Nanobody design against an Acinetobacter SinR family protein

The target is a SinR family protein from Acinetobacter, possibly a single domain of it.

Target sequence: MAVYSISYDLYKEGQSYEALIKELKSFDSWCHLMKSYWLISTPKSADEIYEKLNKHLDKNDHVLVLQASKDFRGWLSLKGCDWIQEHI

Starting nanobody, numbered sequentially like the target: QVQLQESGGGLVQAGGSLRLSCAASGQTFRLNVMGWFRQAPGKEREFVALIDSLDDDIYYADSVQGRFTISRDNAETTVYLQMNSLKPEDTAVYYCAADAVFSEDLLDDFDYWGQGTQVTVSS

A model of the two together, with the target as the first chain:
Amino acid sequence: MAVYSISYDLYKEGQSYEALIKELKSFDSWCHLMKSYWLISTPKSADEIYEKLNKHLDKNDHVLVLQASKDFRGWLSLKGCDWIQEHI
Amino acid sequence: QVQLQESGGGLVQAGGSLRLSCAASGQTFRLNVMGWFRQAPGKEREFVALIDSLDDDIYYADSVQGRFTISRDNAETTVYLQMNSLKPEDTAVYYCAADAVFSEDLLDDFDYWGQGTQVTVSS
């Protein structure tokens, strides 16, 4: 299991945004931390995660999948911090 | 310190309506998820309704679907629960709950809770 950060910038939101959200919630564990920023915990690779998300995106959309490390710092809610510490 | 204050509870006859309000204060983060739970005497607390501003989505327990409506004000500091067609089974203490993030287990453990407001539905 590894934790990945997922960030995106969608040119137009709508029905494809709903499909992306459903895909993100299909991973083993997930945390919607900020509007366009998620953390997931999964045995999948970054490439595998990207392929699942890319089905719902077009070429004007931007997505980054990056594996998180234990070295993090932020100003977050208790729930957000607890999720990170529990899974990372 | 985040504080949640419920209001609008009371005694109402079956078939009647009540509107609950919950005002948030003291938060240093946007409370993106707000909702309502209830607990009847001798029962476990149960989920009622949730509004999630991260996804712009709303969830209801099956027992209240079609009768209750959750909403938020534009400033996202107050959540409302419009309760219509009330039944004696809706009698409970209603609690407001809130969090900044949504995760797969949020409904089991919200970080912020109100003190509760009593709703009593007489037959």

All structures and outcomes here are computed predictions, and none has been tested by experiment.

Q: How does the L54Y+D55N candidate compare on binding with the starting nanobody, our first reference?

A: It is predicted to fall behind. In the reference's CDR2 loop, L54 rests against target H32 and M34, while D55 forms a salt bridge with target K25 and a hydrogen bond with H32. The candidate cannot be placed reliably on the target. Either the bulkier tyrosine or the lost negative charge could be responsible.

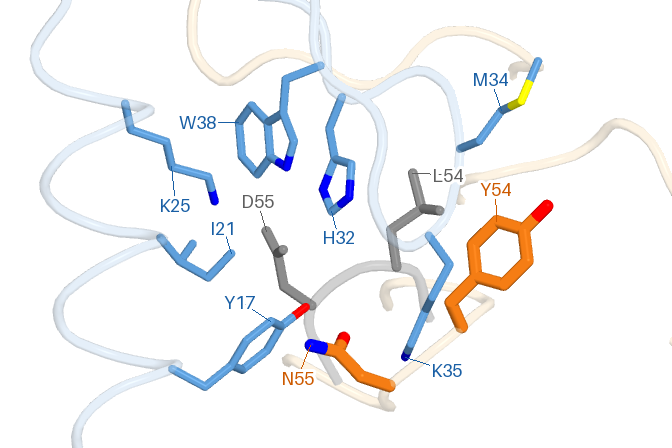
L54Y+D55N laid onto the reference pose near target K25, H32 and M34, with old side chains gray, new ones orange and target residues blue. In every panel, a dashed line is a polar contact in that particular model; the text goes by what most predictions agree on, which may be fewer bonds.

Q: Is D109E likely to make the binder stickier?

A: No, it is likely less sticky. D109, in CDR3, holds target K79 through a salt bridge and a backbone hydrogen bond. With glutamate, no dependable binding pose emerges. The charge is unchanged, so the longer side chain may be a poorer fit.

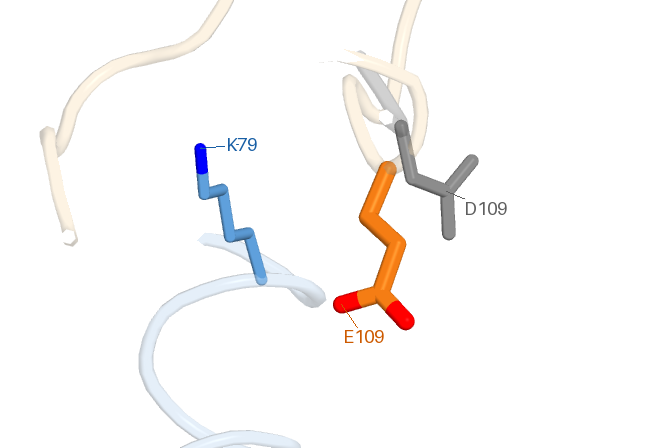
D109E beside target K79.

Q: Consider F29Y+A100T+S103Y. Does it raise, lower or preserve binding?

A: It raises predicted binding greatly and becomes the reference. In CDR1, Y29 keeps phenylalanine's contact with target S77 and adds L76. In CDR3, T100 hydrogen-bonds to S77, which alanine only grazed. Y103 extends serine's contact with target C31 to K79 and W83, spanning a strand and a helix. Binder D55 also gains a hydrogen bond to target Y8. The added hydroxyls and broad ring plausibly help, though their shares cannot be separated.

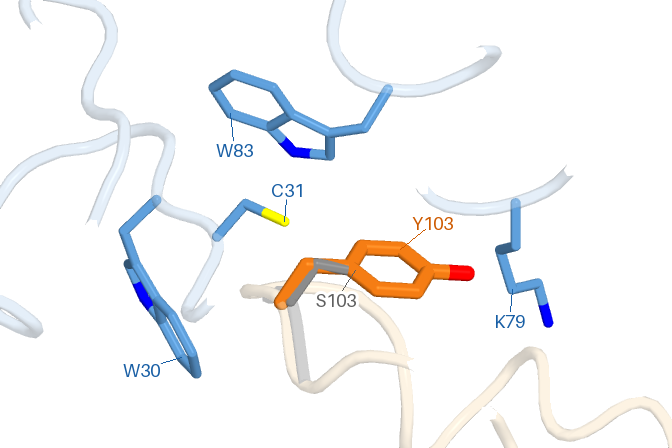
S103Y among target W30, C31, K79 and W83.

Q: How does D109E stack up against this new reference?

A: It comes out behind in the prediction. Both aspartate and glutamate hydrogen-bond to target K79 through the binder's backbone, so the contacts do not explain the drop. D109 stays.

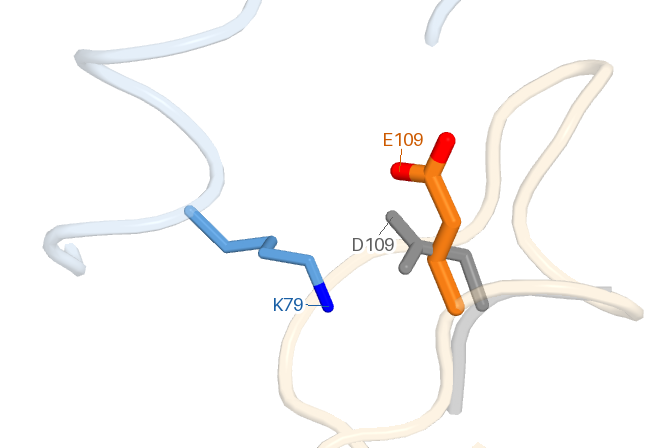
D109E next to target K79.

Q: Should D55L+D57I+E104N make the binder stickier?

A: No, it is expected to be far less sticky, and its placement is uncertain. In the reference, D55 hydrogen-bonds to target Y8, Y17, H32 and the S36 backbone, and D57 to Y17. In CDR3, E104 bonds to target S29 and W83 and pairs backbones with W30. Leucine and isoleucine side chains cannot hydrogen-bond, and asparagine is shorter than glutamate and neutral, so both loops may lose polar anchors.

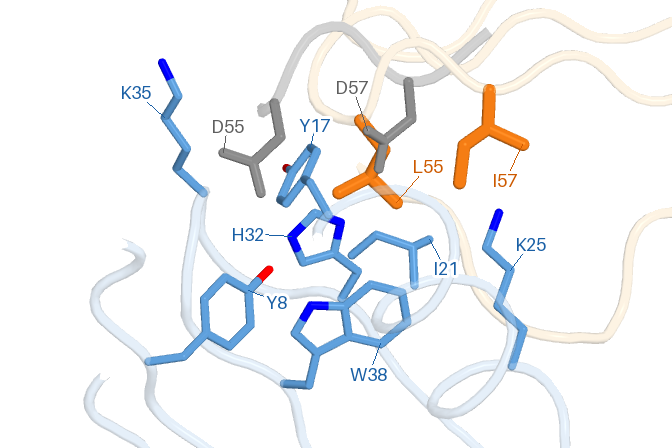
D55L+D57I near target Y8, Y17, K25 and H32.

Q: Take D99S+D111E. Does binding rise, fall or hold?

A: Predicted binding falls sharply. In the reference, CDR3's D99 and D111 each form a salt bridge with target K79. S99 makes no lasting contact, and E111 touches the lysine without the bridge. In CDR2, D52 loses its hydrogen bond to target H32, and D55 those to Y8 and Y17. K79 seems to need well-placed negative charge around it.

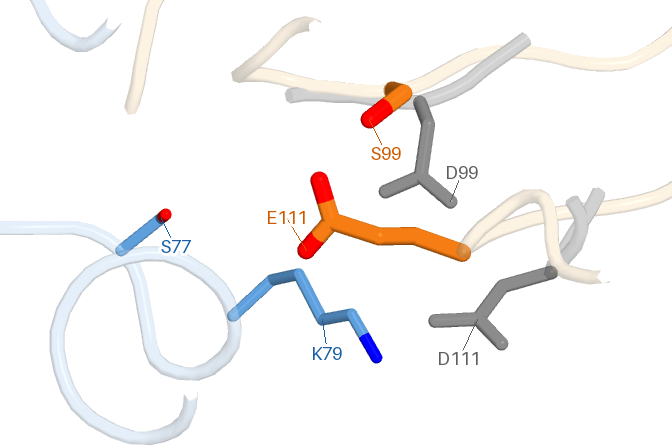
D99S+D111E near target S77 and K79.

Q: Where does F102I stand against the reference?

A: Far behind on predicted binding. The ring of F102, in CDR3, lies against target K25 and W30, while its backbone pairs with H32 on the target's strand. Isoleucine yields no trustworthy pose. It is also hydrophobic, so shape probably matters: a branched side chain may not fit where a flat ring does.

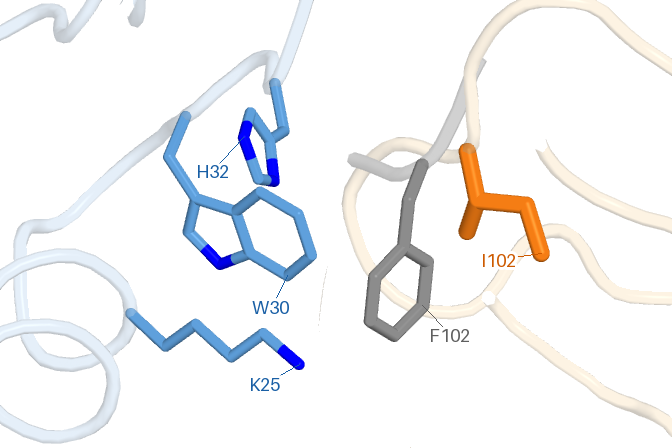
F102I beside target K25, W30 and H32.

Q: Is T100A+Y103D likely to give a stickier binder?

A: No, likely a less sticky one. Returning to alanine removes T100's hydrogen bond to target S77. D103 still meets target C31 and W83 but loses tyrosine's contact with K79, despite its complementary charge. Binder D55 gains a salt bridge to target K25 while losing its bonds to Y8 and Y17. The result suggests that T100, Y103 or both contribute to the reference.

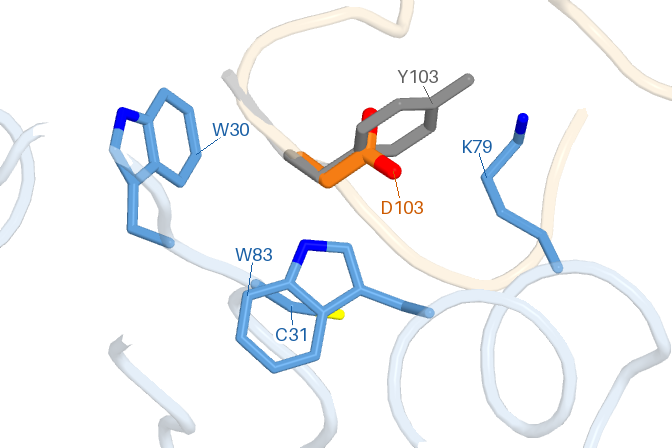
Y103D among target W30, C31, K79 and W83.

Q: Consider D99F+F110I. Does it raise, lower or preserve binding?

A: It lowers modelled binding greatly, leaving no credible pose. Phenylalanine cannot replace D99's salt bridge with target K79. Its fellow CDR3 residue F110 has no regular contact with the target, but may support the loop's shape. Lost charge, added bulk or a disturbed loop could each contribute.

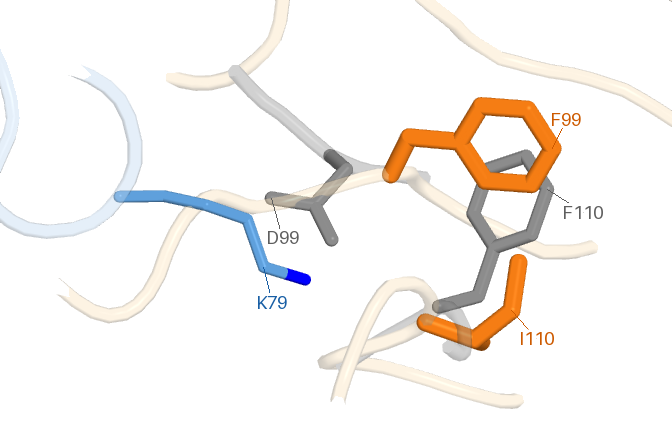
D99F+F110I laid onto the reference pose near target K79.

Q: How does Y103V measure up to the reference?

A: It is predicted to trail far behind, with no settled position on the target. This mutation isolates Y103, whose side chain covers target C31, K79 and W83. Valine probably cannot span that surface. Serine and aspartate both allowed a pose here in other backgrounds, so valine's branching or lack of polarity may also count.

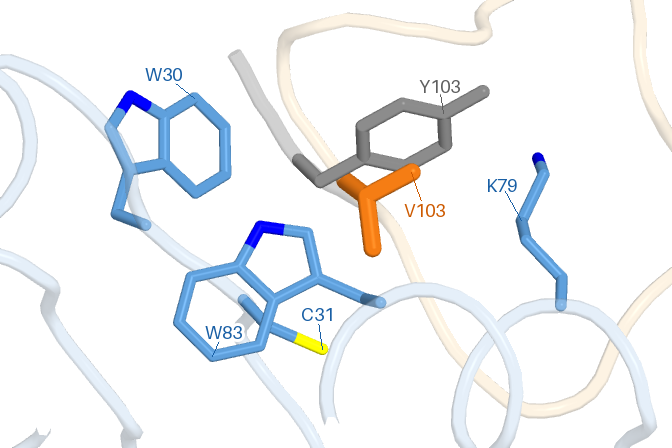
Y103V near target W30, C31, K79 and W83.

Q: Is D52N+Y59R+Y103L likely to add stickiness?

A: No, the candidate is likely far less sticky, and its pose is unresolved. In the reference's CDR2, D52 hydrogen-bonds to target H32 and Y59 leans on target K25. Asparagine removes a charge, arginine could repel that lysine, and leucine gives up the ring that meets target C31, K79 and W83. No single mutation can be blamed.

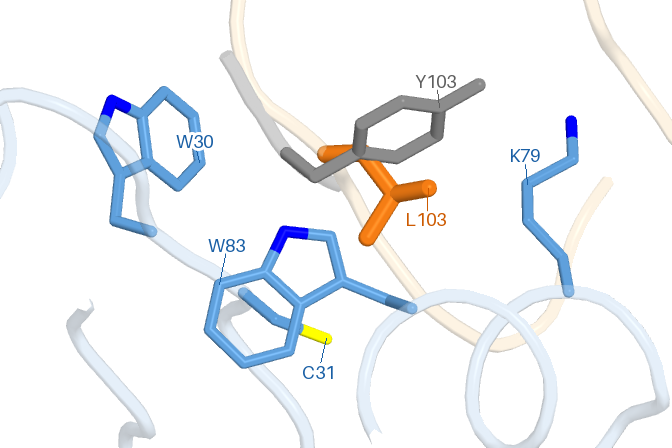
Y103L beside target W30, C31, K79 and W83.

Q: What about L54M+D55T+F102N: does binding rise, fall or hold?

A: It falls steeply in the prediction. M54 keeps leucine's contacts with target H32 and M34 and adds a backbone hydrogen bond to Y17. T55, however, trades aspartate's hydrogen-bond network for a contact with target I21. N102 retains target W30 and the backbone pairing with H32, but loses K25. A new salt bridge from binder D57 to K25 apparently cannot make up for these losses.

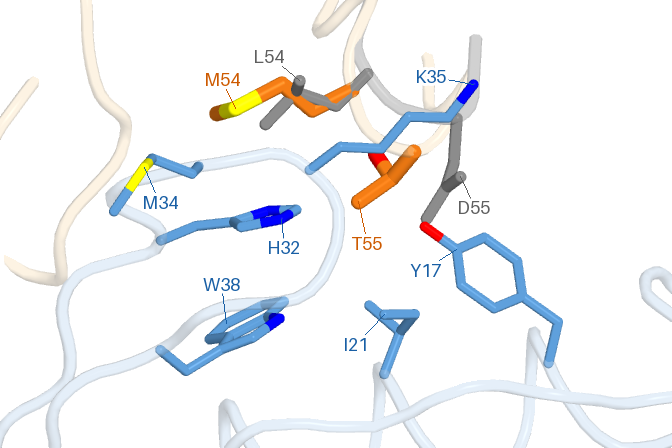
L54M+D55T near target Y17, I21, H32 and M34, with the earlier binder laid onto the new pose.

Q: How does F102A fare against the reference?

A: It lags in predicted binding. Alanine keeps the contact with target W30 and the backbone pairing with H32, but no longer reaches K25. Binder D52 and D55 lose hydrogen bonds, although S53 and L54 gain backbone ones. The penalty is milder than with isoleucine, suggesting that a missing ring is easier to tolerate here than an ill-fitting replacement.

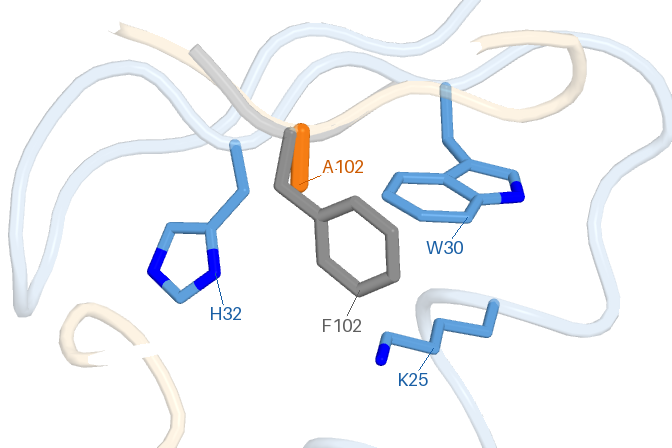
F102A near target K25, W30 and H32.

Q: Is I58T likely to make the binder stickier?

A: Yes, likely stickier, and it becomes the reference. Neither side chain at this CDR2 position touches the target consistently. Binder Y29 even loses contact with target L76 and S77, and D55 its bond to Y8, so the contacts do not account for the gain. An indirect effect on the loop is possible.

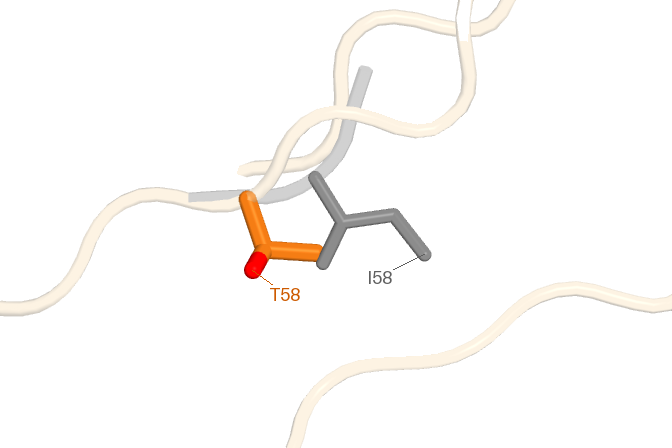
I58T, with no target residue close enough to be drawn.

Q: Consider D57F+D109E. Does it raise, lower or preserve binding?

A: It raises predicted binding, and both mutations enter the reference. D57 only brushes target I21 and K25, whereas F57 settles against Y17, E18 and I21, a helix face whose aromatic and aliphatic surfaces suit a ring. E109 keeps the backbone hydrogen bond to target K79 but loses the salt bridge. Binder T100 regains its bond to target S77, while Y59 and F102 loosen their hold on K25. Since D109E alone hurt in earlier backgrounds, F57 is the likelier contributor, though it is never tested alone.

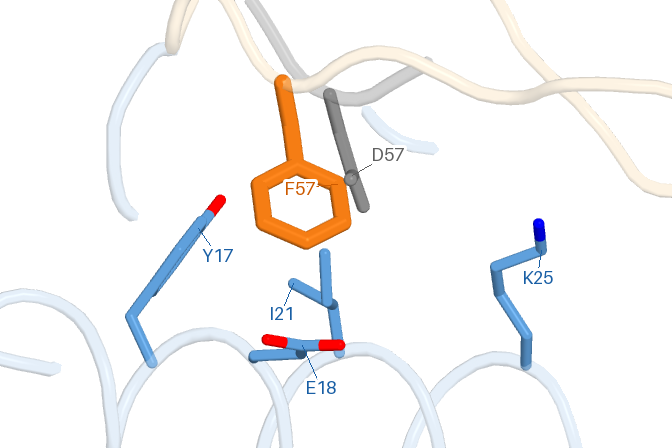
D57F beside target Y17, E18, I21 and K25.

Q: How does D55M+F57Y+F102Y stack up against the reference?

A: It is predicted to be far behind, with no reliable pose. Methionine cannot reproduce D55's hydrogen bond to target Y17. The tyrosines add hydroxyls where F57 meets the target's helix and F102 meets its W30, which could crowd those sites. The causes cannot be separated, and the reference stays.

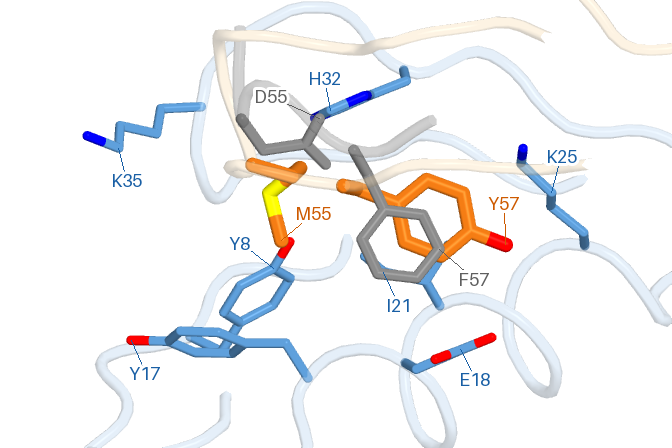
D55M+F57Y near target Y17, E18, I21 and H32.

The best design overall carries F29Y+D57F+I58T+A100T+S103Y+D109E. It has a confidently modelled interface and is predicted to bind far better than the starting nanobody.

Final sequence: QVQLQESGGGLVQAGGSLRLSCAASGQTYRLNVMGWFRQAPGKEREFVALIDSLDDFTYYADSVQGRFTISRDNAETTVYLQMNSLKPEDTAVYYCAADTVFYEDLLDEFDYWGQGTQVTVSS

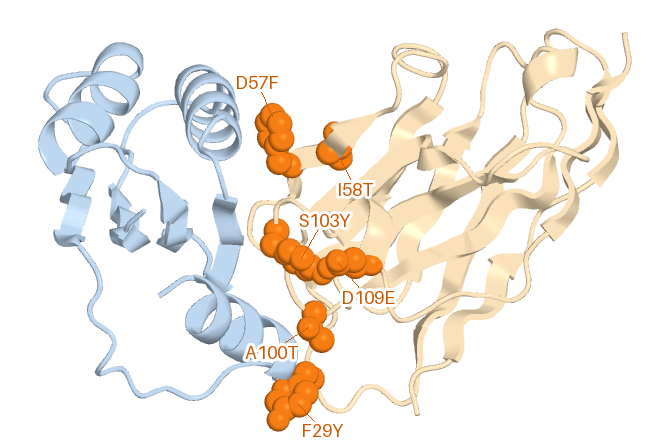
The whole final complex, with the target pale blue, the binder pale orange and side chains that differ from the start as orange spheres.

Against this target, the predictions favor a CDR3 that pairs backbones with the strand at target W30 and H32, using binder E104 and F102. The clearest side-chain preferences are phenylalanine at 102, against target W30, and tyrosine at 103, across target C31, K79 and W83. Binder E104 also bonds to target S29 and W83. Aspartates at binder 99 and 111 pair with target K79, while T100 and Y29 meet target S77.

In CDR2, the favored arrangement has aspartates at 52 and 55 hydrogen-bonding to target H32 and Y17, leucine at 54 against H32 and M34, phenylalanine at 57 on the helix, and tyrosine at 59 against K25. Threonine at 58 helps without a steady contact. Apart from positions 58, 102, 103 and 109, the evidence comes from contacts and combined mutations, so it is less certain.

The predictions argue against isoleucine or alanine at 102, valine at 103, and D109E on its own. Every candidate that replaces binder D55 or D99 also loses ground, always alongside other mutations, so those aspartates are best kept.